Nanobody substitutions against a TubC docking domain-containing protein

The target is a TubC N-terminal docking domain-containing protein from Bacillaceae, and the sequence used may be a single domain of it.

Target sequence: MISQLLNEMYHLNIQLNIKDEKISLIYEDGVLTNDLKQKIKFNKKYLMKRLVENEIAIKKGFQIYNHGDLYEYRYGLGAFIYIERDLEGKSSAWIANYAKNENKPYKVTMISSNTTFDAAFNKAAGFIDWLNKKNGRRVG

Starting nanobody (VHH): QVQLVESGGGLVQAGGSLRLSCAASGFTDPVRIMAWYRQAPGKEREWVAAIYVVEKEIKYADSVKGRFTISRDNAKNTVYLQMNSLKPEDTAVYYCYVRTKAGYWGQGTQVTVSA

Co-folded model of the target and the binder:
Amino acid sequence: MISQLLNEMYHLNIQLNIKDEKISLIYEDGVLTNDLKQKIKFNKKYLMKRLVENEIAIKKGFQIYNHGDLYEYRYGLGAFIYIERDLEGKSSAWIANYAKNENKPYKVTMISSNTTFDAAFNKAAGFIDWLNKKNGRRVG
Amino acid sequence: QVQLVESGGGLVQAGGSLRLSCAASGFTDPVRIMAWYRQAPGKEREWVAAIYVVEKEIKYADSVKGRFTISRDNAKNTVYLQMNSLKPEDTAVYYCYVRTKAGYWGQGTQVTVSA
Repeated sequence: MISQLLNEMYHLNIQLNIKDEKISLIYEDGVLTNDLKQKIKFNKKYLMKRLVENEIAIKKGFQIYNHGDLYEYRYGLGAFIYIERDLEGKSSAWIANYAKNENKPYKVTMISSNTTFDAAFNKAAGFIDWLNKKNGRRVG
Repeated sequence: QVQLVESGGGLVQAGGSLRLSCAASGFTDPVRIMAWYRQAPGKEREWVAAIYVVEKEIKYADSVKGRFTISRDNAKNTVYLQMNSLKPEDTAVYYCYVRTKAGYWGQGTQVTVSA
């Protein structure tokens, strides 16, 4: 729902900015219909929350897909951390390991299941912090 | 290009059964979620059943639990919805949804359950 709204705005070249807990929009004439404007207004708090979450994840080193449906962090060759939002609005985080030239993981380790995004993100970020401490440098 | 083709909708009497199919093709990334949504007139689209590939879990909305069964055929990239004990409140357009790194929607298939 929020990802679909953000994707619609992206394809219409509607830029969404947050300032002082308010949303501002930059767009070309004629692209912002009354229906779309009402959807944005009705979902204001959720849109703002998603943008903040995505900004934090980007700063942590995650790649973001579909406006926050999936977050990907590579910590080694074939070694990834994922956070995904499910269809009920809950989040899970896991580690996936892939063999060379394989698109199926040979190992999946769940580190958070069916939680809030904040809880899943904190678990994933904690694993990244642990990796950085262990390696004496930032992973990715 | 990605294509989702739904079939199996139609008109059925209450208590009857239908089987929906969604043939998915053109994906370049692994499928992570396969699901069915529905939208009744004047209502928002709602999820009905989902396969979570990574978690190896299947989940149902409470309103359909015990009556509907979602399944997949990995070889054909096809997802099914077996709908049993159908009720008039199950009347809706049913949409196939597939998530890889992006989300994709089918065009929808009408299911009408008469009293």

The site lies mainly on the target's strands and adjoining loops, mixing acidic residues (D69, E72, E84, D86, E88) with nonpolar and aromatic ones (Y65, L70, L87, W94, M110). Numbering is sequential along each chain and follows no antibody scheme. All structures and binding changes here are computational predictions, not observations. Every substitution is made in the binder and compared with the current lead, initially the starting design.

1. Q: What does I33A do in CDR1? A: Predicted affinity is lower. I33 lies against target E84 and L87, whereas alanine keeps no steady contact. The branched side chain probably fills space that a methyl group cannot, and I33 stays.

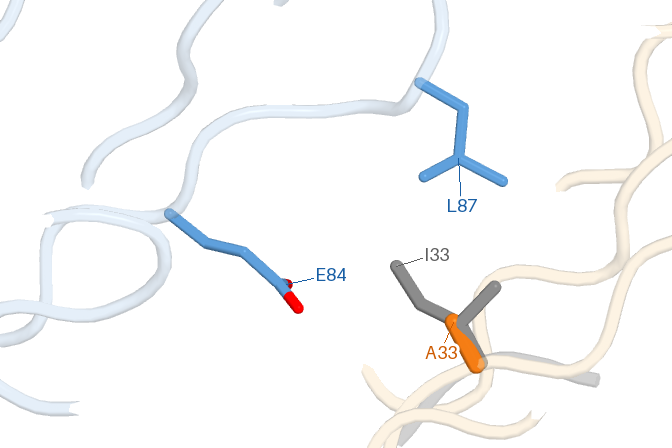
I33A beside target E84 and L87, with the old side chain gray, the new one orange and target residues blue, as in all the close-ups. In every panel, a dashed line is a polar contact in that particular model; a bond that most other predictions lack is treated as absent in the text.

2. Q: How does V54A fare in CDR2? A: It ranks worse. Valine rests on target W94, and alanine loses that contact. The pose also shifts, parting binder R32 from target L70 and breaking the hydrogen bond from binder K59 to target N114. Contact with the tryptophan may help seat the nanobody, and V54 stays.

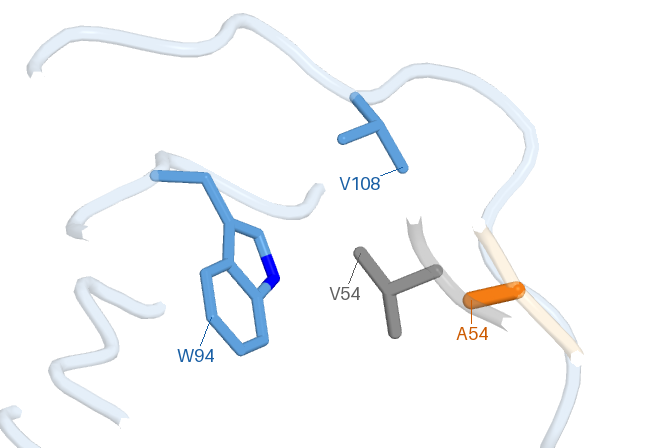
V54A with target W94 and V108.

3. Q: What follows from R32S in CDR1? A: The variant is predicted to bind more tightly. Arginine contacts target L70 and forms a salt bridge with target E84, while serine hydrogen-bonds to E84. Elsewhere, binder E55 and E57 gain hydrogen bonds to target S92 and N114 respectively, and binder K59 gains a salt bridge with target E88. The smaller residue may let CDR2 settle closer, outweighing the lost charge pair. This becomes the current lead.

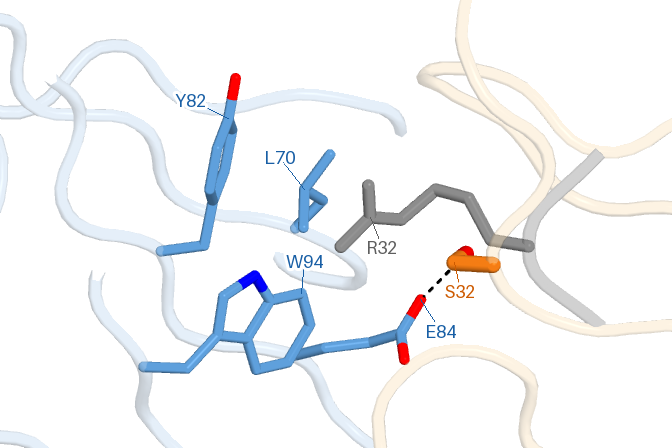
R32S with target L70, Y82, E84 and W94.

4. Q: What is the effect of E55L+G103A, in CDR2 and CDR3? A: Predicted affinity is higher. E55 hydrogen-bonds to target S92 but puts a negative charge near target E84. Leucine gives up that bond, removes the like-charge pairing and packs against target S92 and M110. Binder position 103 only grazes target N66, before and after. The contacts point to E55L as the likelier cause, though the pair is not separated here. Both are carried into the current lead.

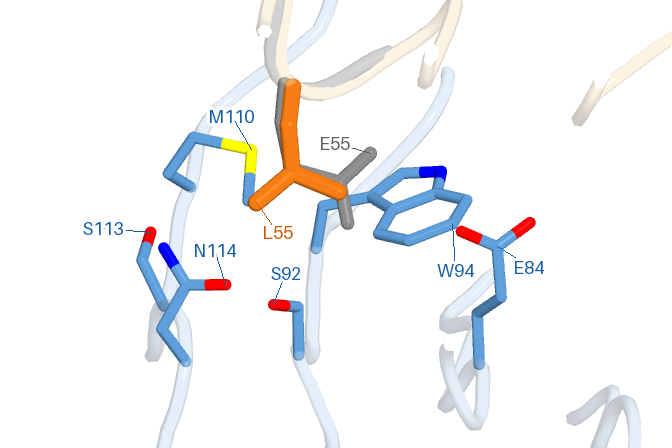
E55L with target E84, S92, W94, M110, S113 and N114.

5. Q: How does Y97K in CDR3 compare? A: It is predicted to be damaging. The tyrosine ring lies against target L87, which lysine hardly reaches. A flexible, charged chain seems a poor replacement for a broad ring beside this leucine, so Y97 stays.

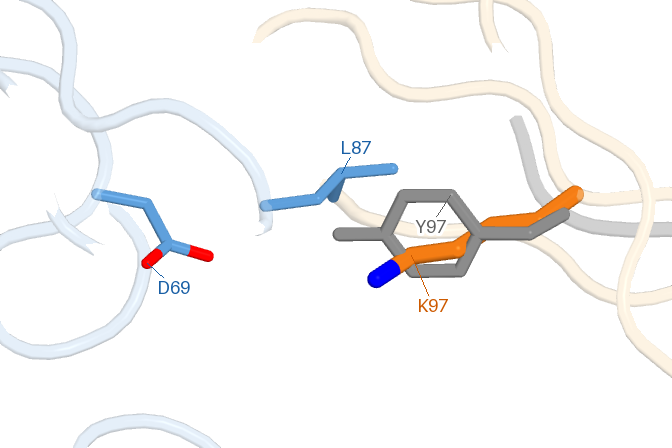
Y97K with target D69 and L87.

6. Q: What happens with T28Y in CDR1? A: The ranking is about the same. Threonine only brushes target N103, and the variant hydrogen-bonds to it through the binder backbone. That bond needs no particular side chain, so the ring appears to add little. T28 is kept.

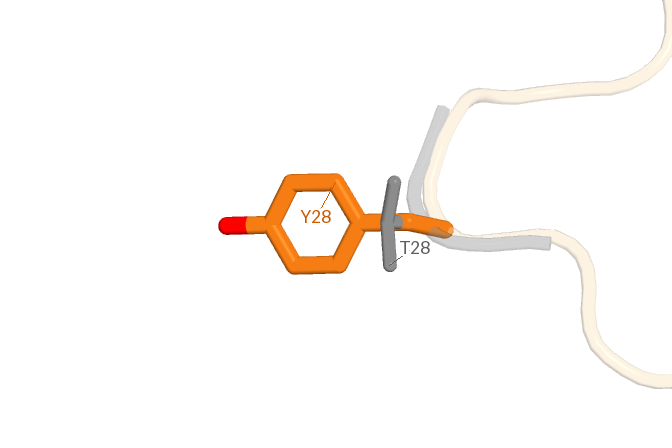
T28Y, with no target residue close enough to be drawn.

7. Q: What does S32R+L55E do in CDR1 and CDR2? A: The pair is predicted to bind more weakly. Both positions return to their starting residues. Arginine replaces serine's hydrogen bond with a salt bridge to target E84 and contacts target L70 and W94. Glutamate loses leucine's packing on target S92 and M110 and again sits near E84, while binder E57 loses its bond to target N114. The cost cannot be divided between the two, but G103A alone evidently falls short of the current lead, which stands.

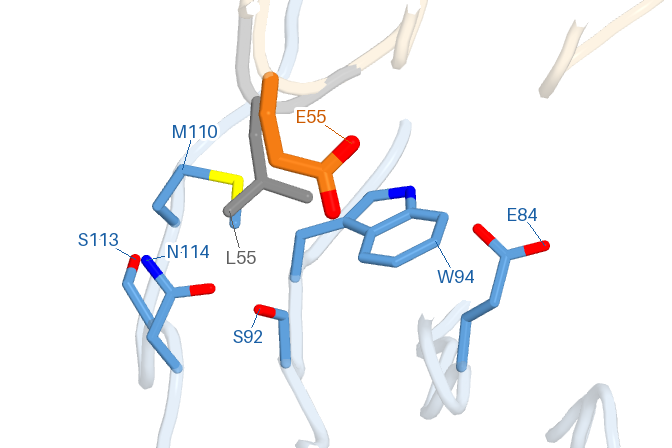
L55E with target E84, S92, W94, M110, S113 and N114.

8. Q: How does Y97W+K101I fare in CDR3? A: It ranks far worse. Tryptophan still lies on target L87, but binder I33 loses its own contact there. Isoleucine keeps lysine's packing against target Y65 but cannot form its salt bridge with target E72. Crowding around L87, the lost charge pair or both could be responsible. Neither substitution is kept.

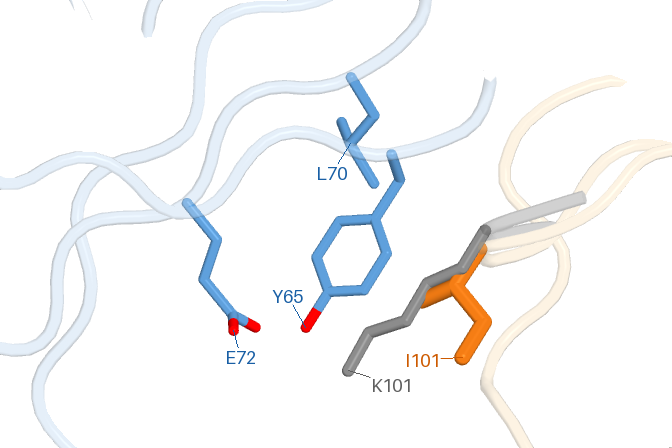
K101I with target Y65, L70 and E72.

9. Q: What comes of Y52L in CDR2? A: It is predicted to be tolerated, with little change in rank. Leucine preserves the packing on target D86 but loses tyrosine's hydrogen bond to the backbone of target L87. Meanwhile, binder R99 gains a bond to the backbone of target D69. Either this compensates or the tyrosine's bond contributes little. Y52 remains.

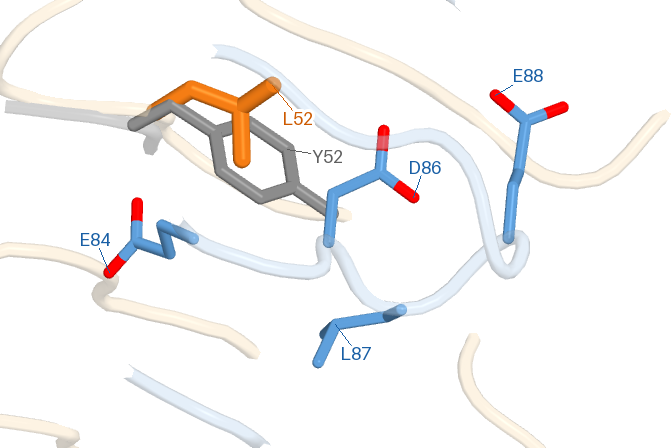
Y52L with target E84, D86, L87 and E88.

10. Q: What is the effect of Y97R in CDR3? A: Predicted affinity is much lower. Arginine forms a salt bridge with target D69 but abandons tyrosine's packing on target L87. As with lysine, a positive charge appears not to repay the lost nonpolar contact, even on an acidic site. Y97 stays.

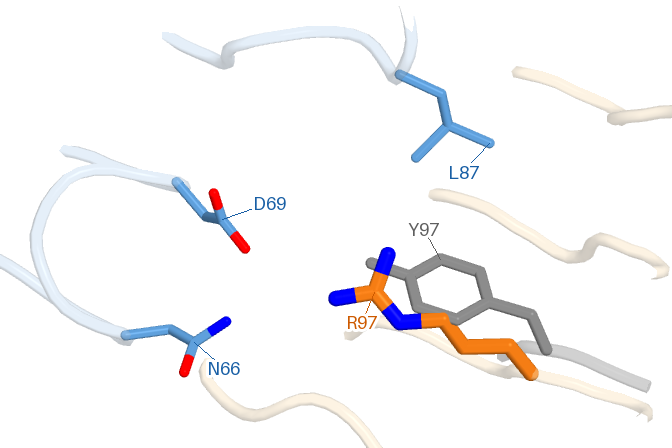
Y97R with target N66, D69 and L87.

11. Q: How does V54P compare in CDR2? A: It ranks worse. Proline contacts target W94 just as valine does, so the contacts do not explain the result. Its ring restricts the backbone and removes an amide hydrogen, which may not suit this loop. V54 is retained.

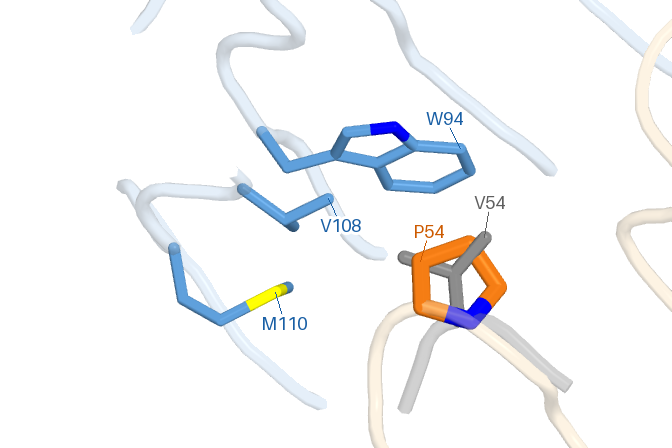
V54P with target W94, V108 and M110.

12. Q: What happens with V54L+R99Y, in CDR2 and CDR3? A: The pair is predicted to be severely damaging. The variant cannot be placed reliably on the target, so its contacts are unknown. In the current lead, V54 rests on target W94, while R99 packs against target D69, forms a salt bridge with it and hydrogen-bonds to the backbone of target R85. Tyrosine cannot supply that charge, making R99Y a plausible cause, but V54L may contribute. Both are dropped.

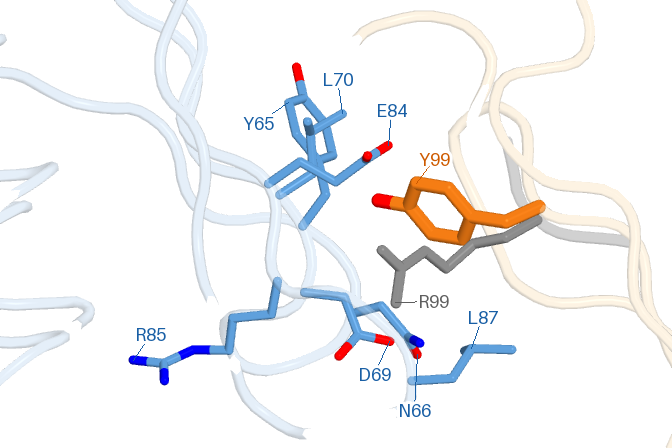
R99Y laid onto the earlier design's pose, with target Y65, N66, D69, L70, E84, R85 and L87.

13. Q: What does A103V do in CDR3? A: Predicted affinity is essentially unchanged. Alanine grazes target N66, and valine grazes both N66 and D69. Such glancing contacts probably bury too little surface to matter, and A103 stays.

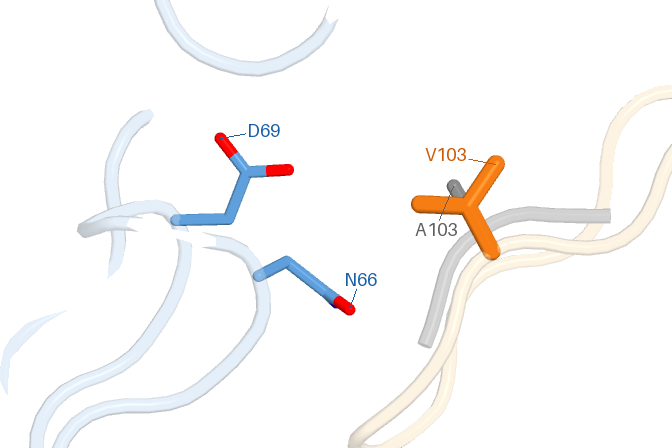
A103V with target N66 and D69.

14. Q: What follows from T100I in CDR3? A: The variant is predicted to bind far more weakly. Threonine has only a faint contact with target L70, isoleucine has no steady one, and binder T28 gains a backbone hydrogen bond to target N103. These changes do not account for so large a drop. Threonine may help shape the loop that presents binder R99 and K101, and it is kept.

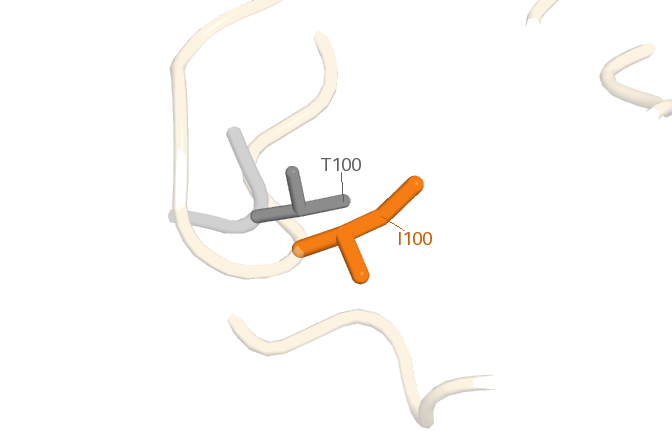
T100I, with no target residue close enough to be drawn.

15. Q: How does V54M fare in CDR2? A: It ranks about level with the current lead. Methionine keeps valine's contact with target W94 and also reaches target P105. There seems to be room for a longer, flexible nonpolar chain, but the extra reach brings no clear gain. V54 stays.

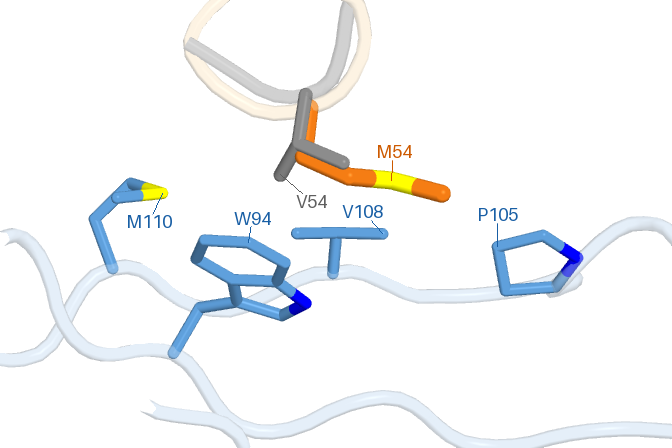
V54M with target W94, P105, V108 and M110.

The best design overall is the lead from trial 4, carrying R32S+E55L+G103A. It ranks far better than the starting nanobody, and its interface is predicted with confidence.

Final sequence: QVQLVESGGGLVQAGGSLRLSCAASGFTDPVSIMAWYRQAPGKEREWVAAIYVVLKEIKYADSVKGRFTISRDNAKNTVYLQMNSLKPEDTAVYYCYVRTKAAYWGQGTQVTVSA

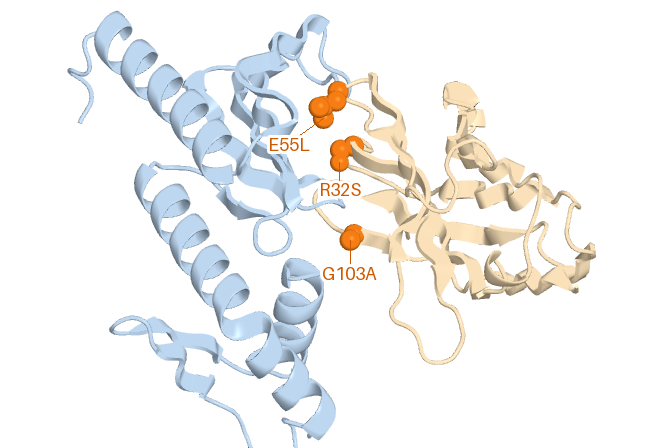
The whole final complex, with the target pale blue, the binder pale orange and the side chains that differ from the start as orange spheres.

Against this target, the predictions favor nonpolar cover for L87, supplied by binder I33 and Y97 alongside the untested framework residues Y37 and W47. They also favor valine or methionine at binder position 54, against target W94. Near target E84, they prefer a small hydrogen-bonding serine at position 32 and, on less direct evidence, an uncharged leucine at 55 that reaches target M110.

Positive charge appears best left where it already has partners: binder R99 with target D69, K101 with E72, and K59 with D86 and E88, although none is changed on its own. Binder positions 28, 52 and 103 accept the alternatives tried. The predictions disfavor alanine at 33 or 54, proline at 54, lysine or arginine at 97, isoleucine at 100, and the pairs S32R+L55E, Y97W+K101I and V54L+R99Y. Acidic as the site is, they do not favor gaining a salt bridge at the expense of fit.